The target is a bacterial transcriptional repressor, or possibly one domain of it. The site combines a largely hydrophobic patch, formed by helices and their adjoining loops, with a neighbouring strand and a helix near the C-terminus. Acidic and basic side chains lie among the nonpolar ones. The binder is a 113-residue nanobody.

Target sequence: MNTDKLYKNALKGCRNTKHRQEIIETLKLFEVPATAEDIYAMFKYLKSSISMSTIYRNLEMLTDKGIVIKTIMMDDNKARYELNREVDKHYIICVKCNKIFPIDHCPIDKIDKNLLNSTGFEITGHKFEIYGYCPDCKKQKPE

Starting binder sequence: DVQLVESGGGLVQPGGSLRLSCAASESLFRRTSMAWYRQGPGEQRELVAVITSKGDATYADSVKGRFTISRDNAKNMVYLLMSNLRPEDTAVYYCNRLTPGPWGQGTQVTVSS

Residues are numbered sequentially along each chain, without an antibody numbering scheme. All structures and binding outcomes described here come from computation, and none has been measured.

In the starting model, the binder's third complementarity-determining region (CDR3) places L98 against target L29, F30 and M42. Binder S33 in CDR1 and S53 in CDR2 hydrogen-bond to target E31, while binder S27 and R31 reach target D136 and D104, respectively. The binder's framework also takes part, with Y37, R45 and L47 gathered around target Y45. Each design below makes substitutions in the binder that is the best design so far, and is compared with it.

## Design 1: T32M+S33I

The prediction for T32M+S33I, both in CDR1, is a large reduction in binding. Binder T32 only grazes target E31, but S33 hydrogen-bonds to E31 and to the backbone of target L29. Isoleucine is bulkier and has no hydroxyl, which may disrupt this polar contact. The variant cannot be placed reliably on the target, however, and either substitution could be responsible.

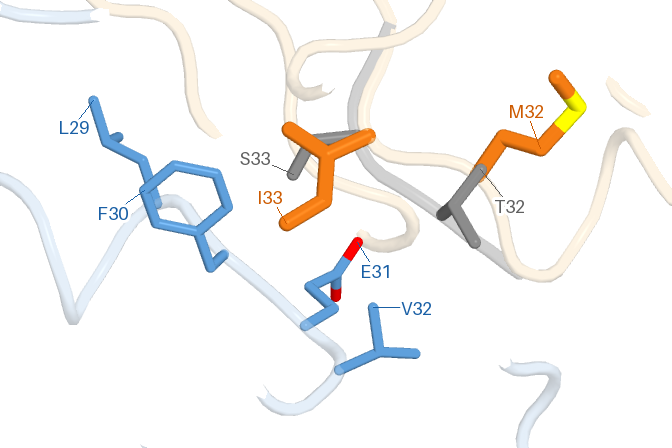
T32M+S33I is overlaid on the earlier pose near target L29, F30, E31 and V32, with old side chains in gray, new ones in orange and target residues in blue. The close-ups each come from a single predicted structure, whose polar contacts are dashed; a bond that most other predictions lack is treated as absent in the text.

## Design 2: R31K

With R31K, predicted binding comes out about equal to that of the starting design. In CDR1, arginine rests against target P102 and forms a salt bridge with target D104. Lysine keeps the bridge but gives up the packing, while binder T58 gains a contact with target L29. Either basic side chain appears to serve, and the substitution is not retained.

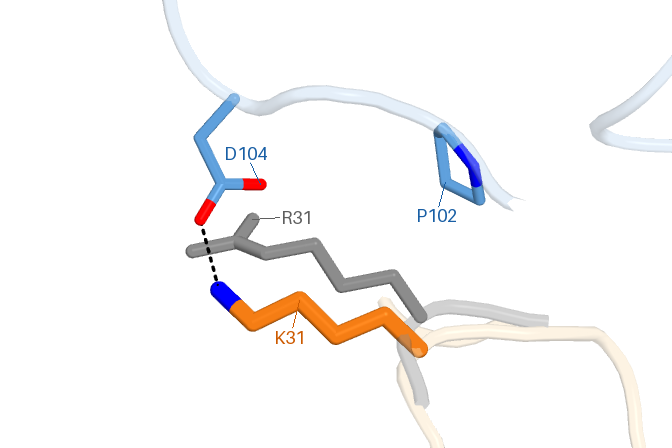
R31K is shown beside target P102 and D104.

## Design 3: S33K+G101E

The likely effect of S33K+G101E is that binding becomes neither stronger nor weaker. Lysine lies against target E31 without the hydrogen bonds that serine makes. In CDR3, where glycine has no stable contact, glutamate brushes target L46. The binder also adopts a different pose, so the result says little about whether lysine fits the original arrangement. Neither substitution is kept.

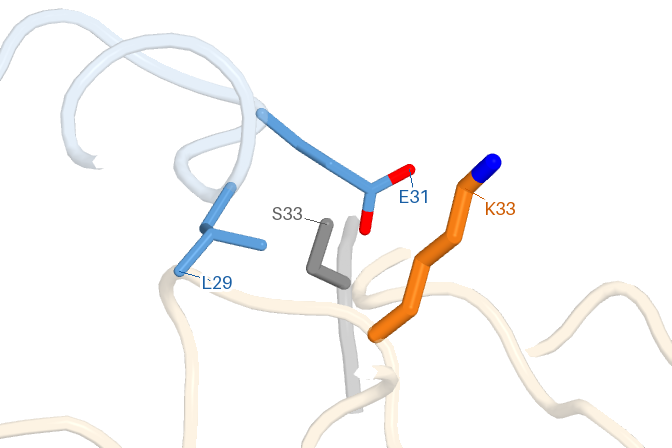
S33K is shown with target L29 and E31.

## Design 4: V50M+P100E

Carrying V50M+P100E, the binder is predicted to bind less well than the starting design. Methionine in CDR2 contacts target L29, as valine does. In CDR3, glutamate turns proline's marginal contact with target Y45 into a hydrogen bond, and binder R97 no longer sits near the like charge of target K99. These changes look neutral or helpful, so the contacts do not explain the loss.

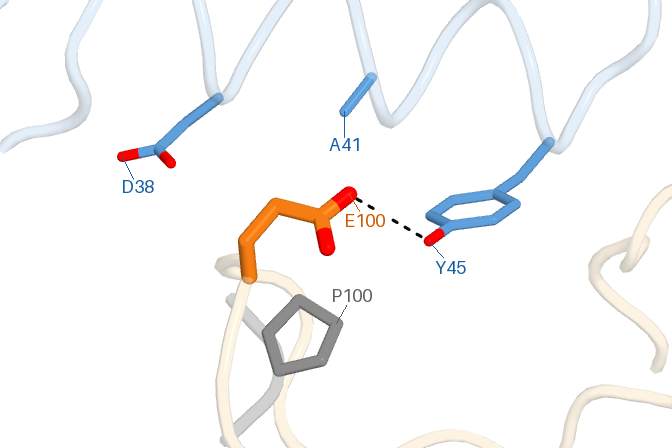
P100E is shown near target D38, A41 and Y45.

## Design 5: S27T+S33D

In the S27T+S33D variant, the binder's modelled hold on the target is weaker. Threonine at binder position 27 preserves both the packing against target P135 and the hydrogen bond to D136. Aspartate at 33 loses serine's hydrogen bonds and brings a negative charge close to target E31, making repulsion a plausible cause, though the pair does not isolate it. The pose shifts, and despite some new contacts elsewhere, binder Y37 and R45 leave target Y45.

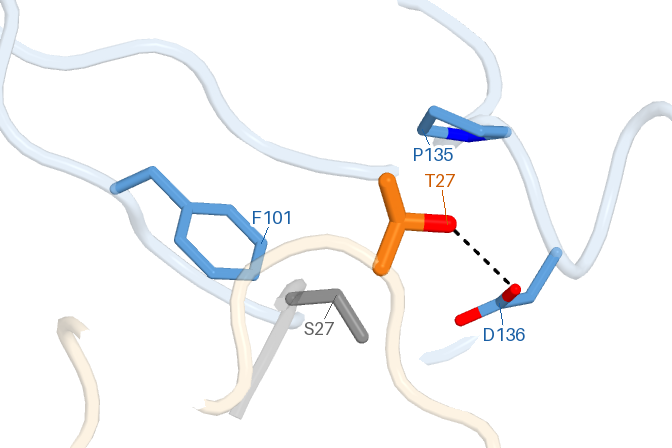
S27T is shown with target F101, P135 and D136.

## Design 6: L98K

For L98K in CDR3, the prediction is sharply reduced binding. Leucine sits against target L29, F30 and M42, whereas the lysine variant has no dependable pose. This single substitution suggests that the patch needs a hydrophobic partner, since a charged amine would have to shed water there with no opposite charge to compensate.

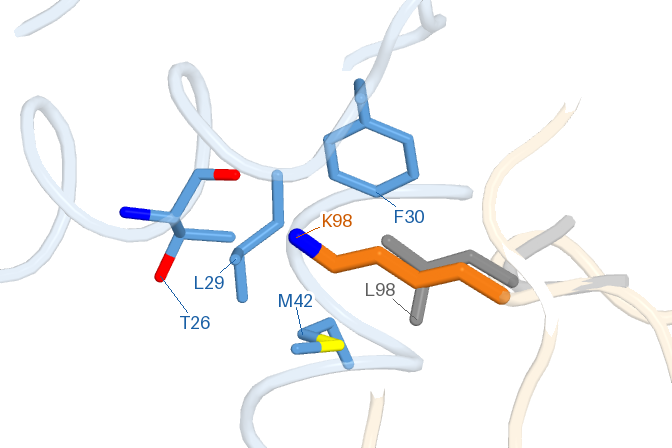
L98K is overlaid on the earlier pose beside target T26, L29, F30 and M42.

## Design 7: T32I+L98Y

With T32I+L98Y, computed binding comes out stronger than for the starting design. Tyrosine keeps leucine's contacts with target L29, F30 and M42 and extends to T26, its ring offering a broad nonpolar face. Isoleucine at binder position 32 stays peripheral, grazing target P102 as well as E31. Elsewhere, binder L28 now meets target F101, and binder Y37 and P100 meet target M42. The gain may reflect this wider packing, but cannot be assigned to either substitution. Both are carried forward in the new best design so far.

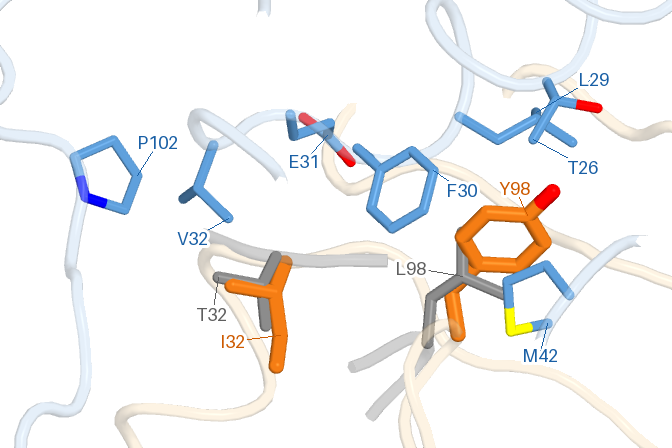
T32I+L98Y is shown among target T26, L29, F30, E31, M42 and P102.

## Design 8: L28F+S53R

The expected effect of L28F+S53R is that binding becomes much weaker. The binder takes a different pose, in which its residue 28 leaves target F101 for F30, A41, M42 and Y45. Arginine at binder position 53 keeps the backbone hydrogen bond to target E31 and lies against E31 and V32, but serine's side-chain bond is gone. One or both larger residues may fit poorly in the earlier arrangement.

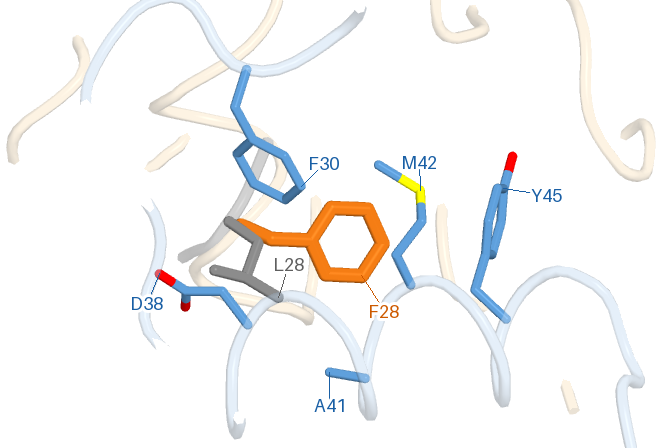
L28F is shown near target F30, A41, M42 and Y45, with the old binder overlaid on the new pose.

## Design 9: S33P+Y98K

Carrying S33P+Y98K, the binder is severely impaired in predicted binding. Proline, which lacks both a hydroxyl and a backbone NH, touches target E31 without serine's hydrogen bonds. In the altered pose, lysine finds no lasting contact to replace tyrosine's packing against target T26, L29, F30 and M42. The loss agrees with that for L98K, although proline may contribute.

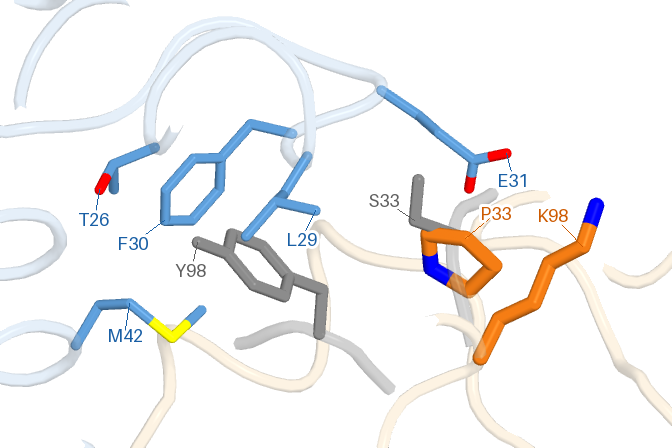
S33P+Y98K is shown with target T26, L29, F30, E31 and M42.

## Design 10: S33Y+T99V

In the S33Y+T99V variant, the predicted hold on the target is far weaker. Before substitution, binder S33 bonds to target L29 and E31, and T99 in CDR3 lies against target F30 and M42. Afterwards, no trustworthy pose emerges. Valine is close to threonine in size, so crowding by tyrosine seems the likelier cause, but the two effects are not separated.

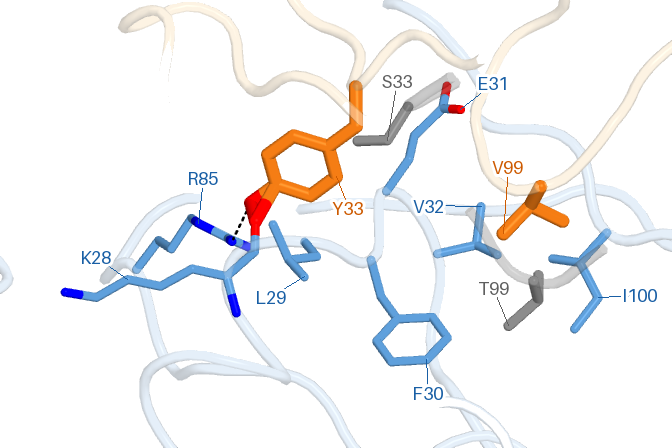
S33Y+T99V is shown near target K28, L29, F30, E31 and V32.

## Design 11: E26S+V50L

The prediction for E26S+V50L is a large reduction in binding. In the best design so far, E26 in CDR1 has no persistent partner on the target, while V50 in CDR2 contacts target L29. The variant's placement is too uncertain for contacts to explain the result. Both designs that enlarge binder residue 50 fare worse, hinting at limited room, but each includes a second substitution.

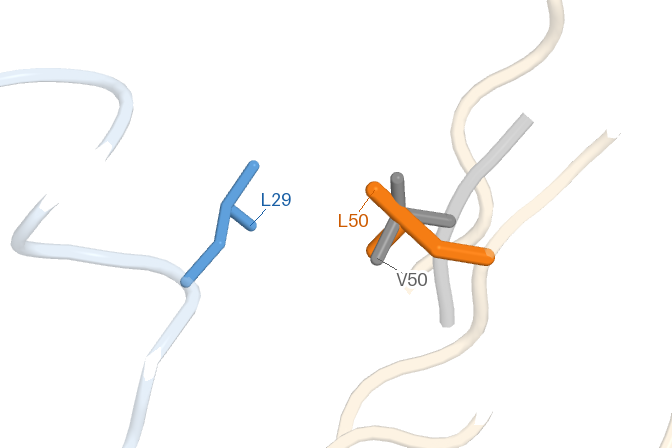
V50L is shown beside target L29.

## Design 12: T58K

With T58K, modelled binding comes out level with the best design so far. Threonine in CDR2 scarcely reaches target L29, whereas lysine rests against it, presumably through the nonpolar part of its longer side chain. The added contact brings no clear benefit, and threonine stays.

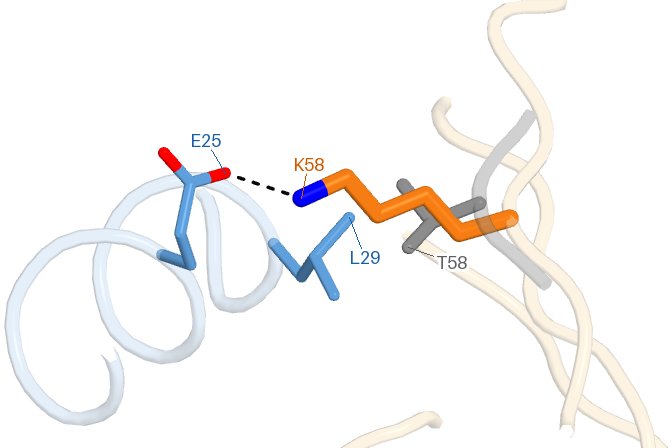
T58K is shown with target E25 and L29.

## Design 13: T52F

The likely effect of T52F is that binding becomes far weaker. This CDR2 threonine makes only glancing contact with target L29 and E31, and the phenylalanine variant yields no reliable pose. The ring may be hard to accommodate with the binder seated as it is in this design, although there are no new contacts to confirm that.

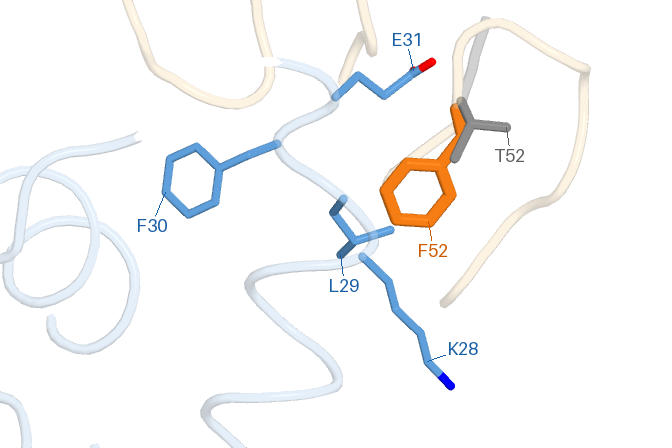
T52F is overlaid on the earlier pose near target K28, L29, F30 and E31.

## Design 14: R31Y+S33G

Carrying R31Y+S33G, the binder is essentially unchanged in computed binding. Tyrosine keeps the contact with target P102 but loses the salt bridge to D104, and glycine gives up serine's hydrogen bonds to target L29 and E31. Binder Y98 also leaves target T26. A hydrogen bond from binder S27 to target D136 and packing of binder T52 against target E31 may compensate. The lost polar contacts thus seem replaceable, but neither substitution is kept.

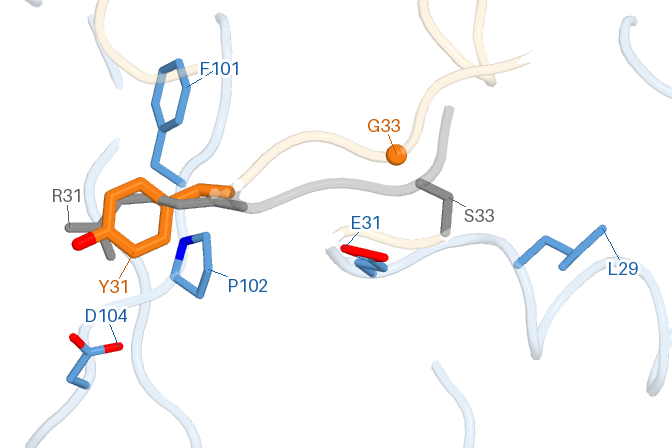
R31Y+S33G is shown with target L29, E31, F101, P102 and D104.

## Design 15: S33T+Y98L

In the S33T+Y98L variant, the binder's predicted hold is stronger. Threonine retains a hydroxyl and a hydrogen bond to target E31, though not serine's other bonds. The restored leucine covers target L29, F30 and M42 without reaching T26. Binder S27 gains a hydrogen bond to target D136, while binder R31 loses target P102 and binder Y37 and P100 lose target M42. With these losses, the contacts do not readily explain the improvement, but tyrosine at 98 is evidently not required. This becomes the best design so far, differing from the start by T32I+S33T.

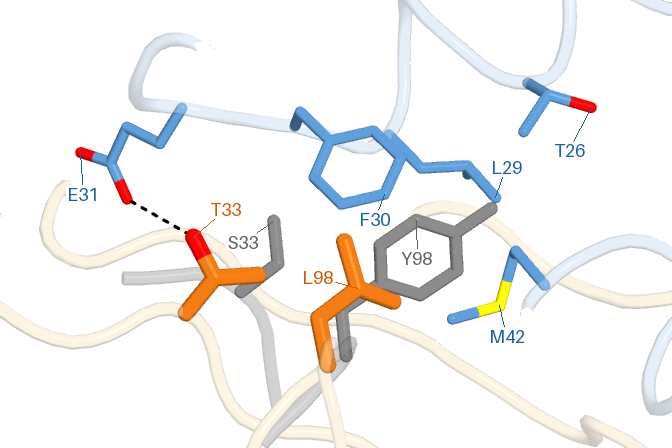
S33T+Y98L is shown among target T26, L29, F30, E31 and M42.

## Design 16: R97L

For R97L in CDR3, the prediction is greatly reduced binding. Arginine lies near target K99, so removing its positive charge might seem helpful. Instead, the binder changes pose and leucine settles against target M42 and Y45. Arginine may support the shape of the loop, or the added hydrophobic residue may favor a poorer arrangement.

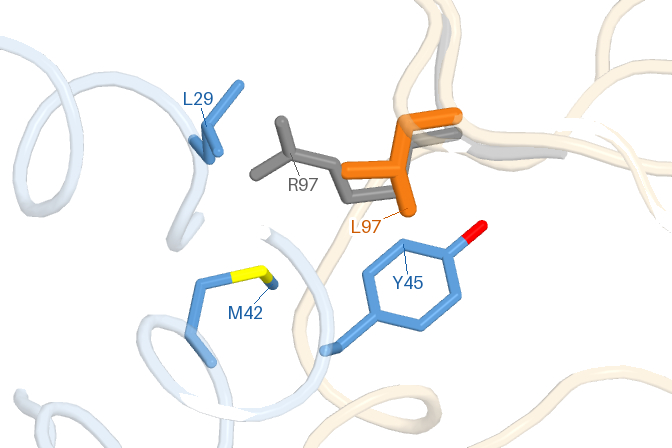
R97L is shown near target L29, M42 and Y45, with the old binder overlaid on the new pose.

## Design 17: T52F

With T52F, predicted binding comes out stronger than for the best design so far, and the substitution is kept. Threonine here contacts target E31, while phenylalanine spans both E31 and L29, and binder V50 and T58 lose their contacts with that leucine. The same substitution is strongly unfavorable in design 13, where the binder differs only in having S33 and Y98. One or both of the changes to T33 and L98 may therefore seat the binder so that the ring can cover target L29.

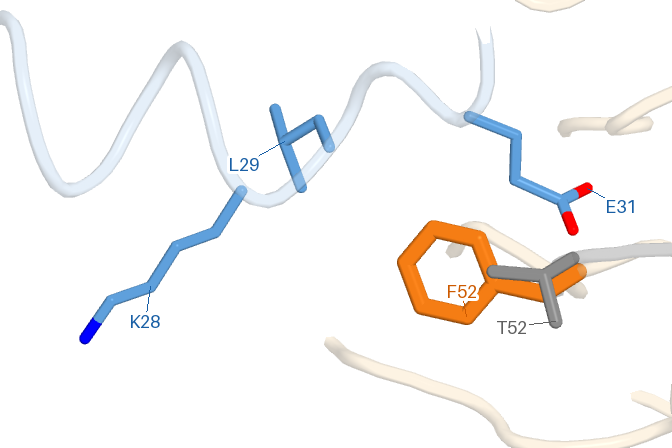
T52F is shown beside target K28, L29 and E31.

## The final design and the preferences of the site

Design 17 is the best overall. It carries T32I+S33T+T52F relative to the start, is predicted to bind far better, and has a confidently modelled interface.

Final binder sequence: DVQLVESGGGLVQPGGSLRLSCAASESLFRRITMAWYRQGPGEQRELVAVIFSKGDATYADSVKGRFTISRDNAKNMVYLLMSNLRPEDTAVYYCNRLTPGPWGQGTQVTVSS

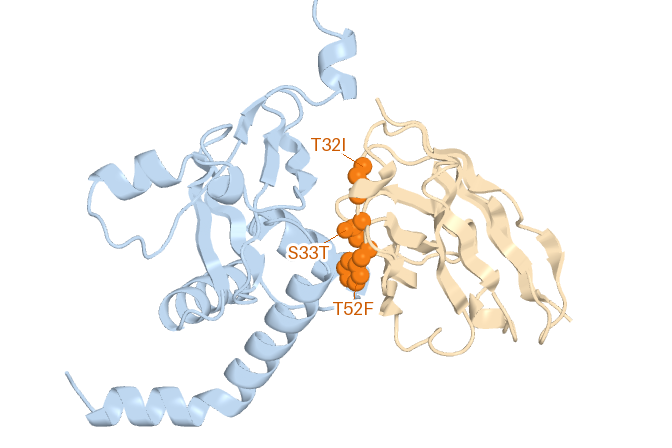
The whole final complex is shown with the target in pale blue, the binder in pale orange and the side chains of T32I+S33T+T52F as orange spheres.

The predictions favor a hydrophobic side chain at binder position 98, either leucine or tyrosine, against target L29, F30 and M42. Beside this patch, they favor small hydroxyl-bearing residues, binder T33 and S53, as hydrogen-bond partners for target E31, although position 33 tolerates glycine or lysine in certain pairs. Phenylalanine at binder position 52 is favored alongside T33 and L98, but disfavored alongside S33 and Y98.

Two flanking regions complete the modelled interface. In CDR1, binder L28, R31 and I32 gather around target F101, and S27 bonds to target D136. In the framework, binder Y37, R45, L47 and W103 surround target Y45. Salt bridges join binder E26, E46 and K54 to target K99, K47 and D104, respectively, although their individual contributions are not isolated.

The predictions argue most clearly against lysine at binder position 98 and leucine in place of binder R97. Less certainly, because the evidence comes from paired substitutions, they disfavor aspartate, proline, isoleucine or tyrosine at 33, and larger side chains at 28, 50 and 53. Overall, they favor a binder that covers the target's hydrophobic patch and offers small hydrogen-bond donors to target E31, with added bulk only where the surrounding residues allow it.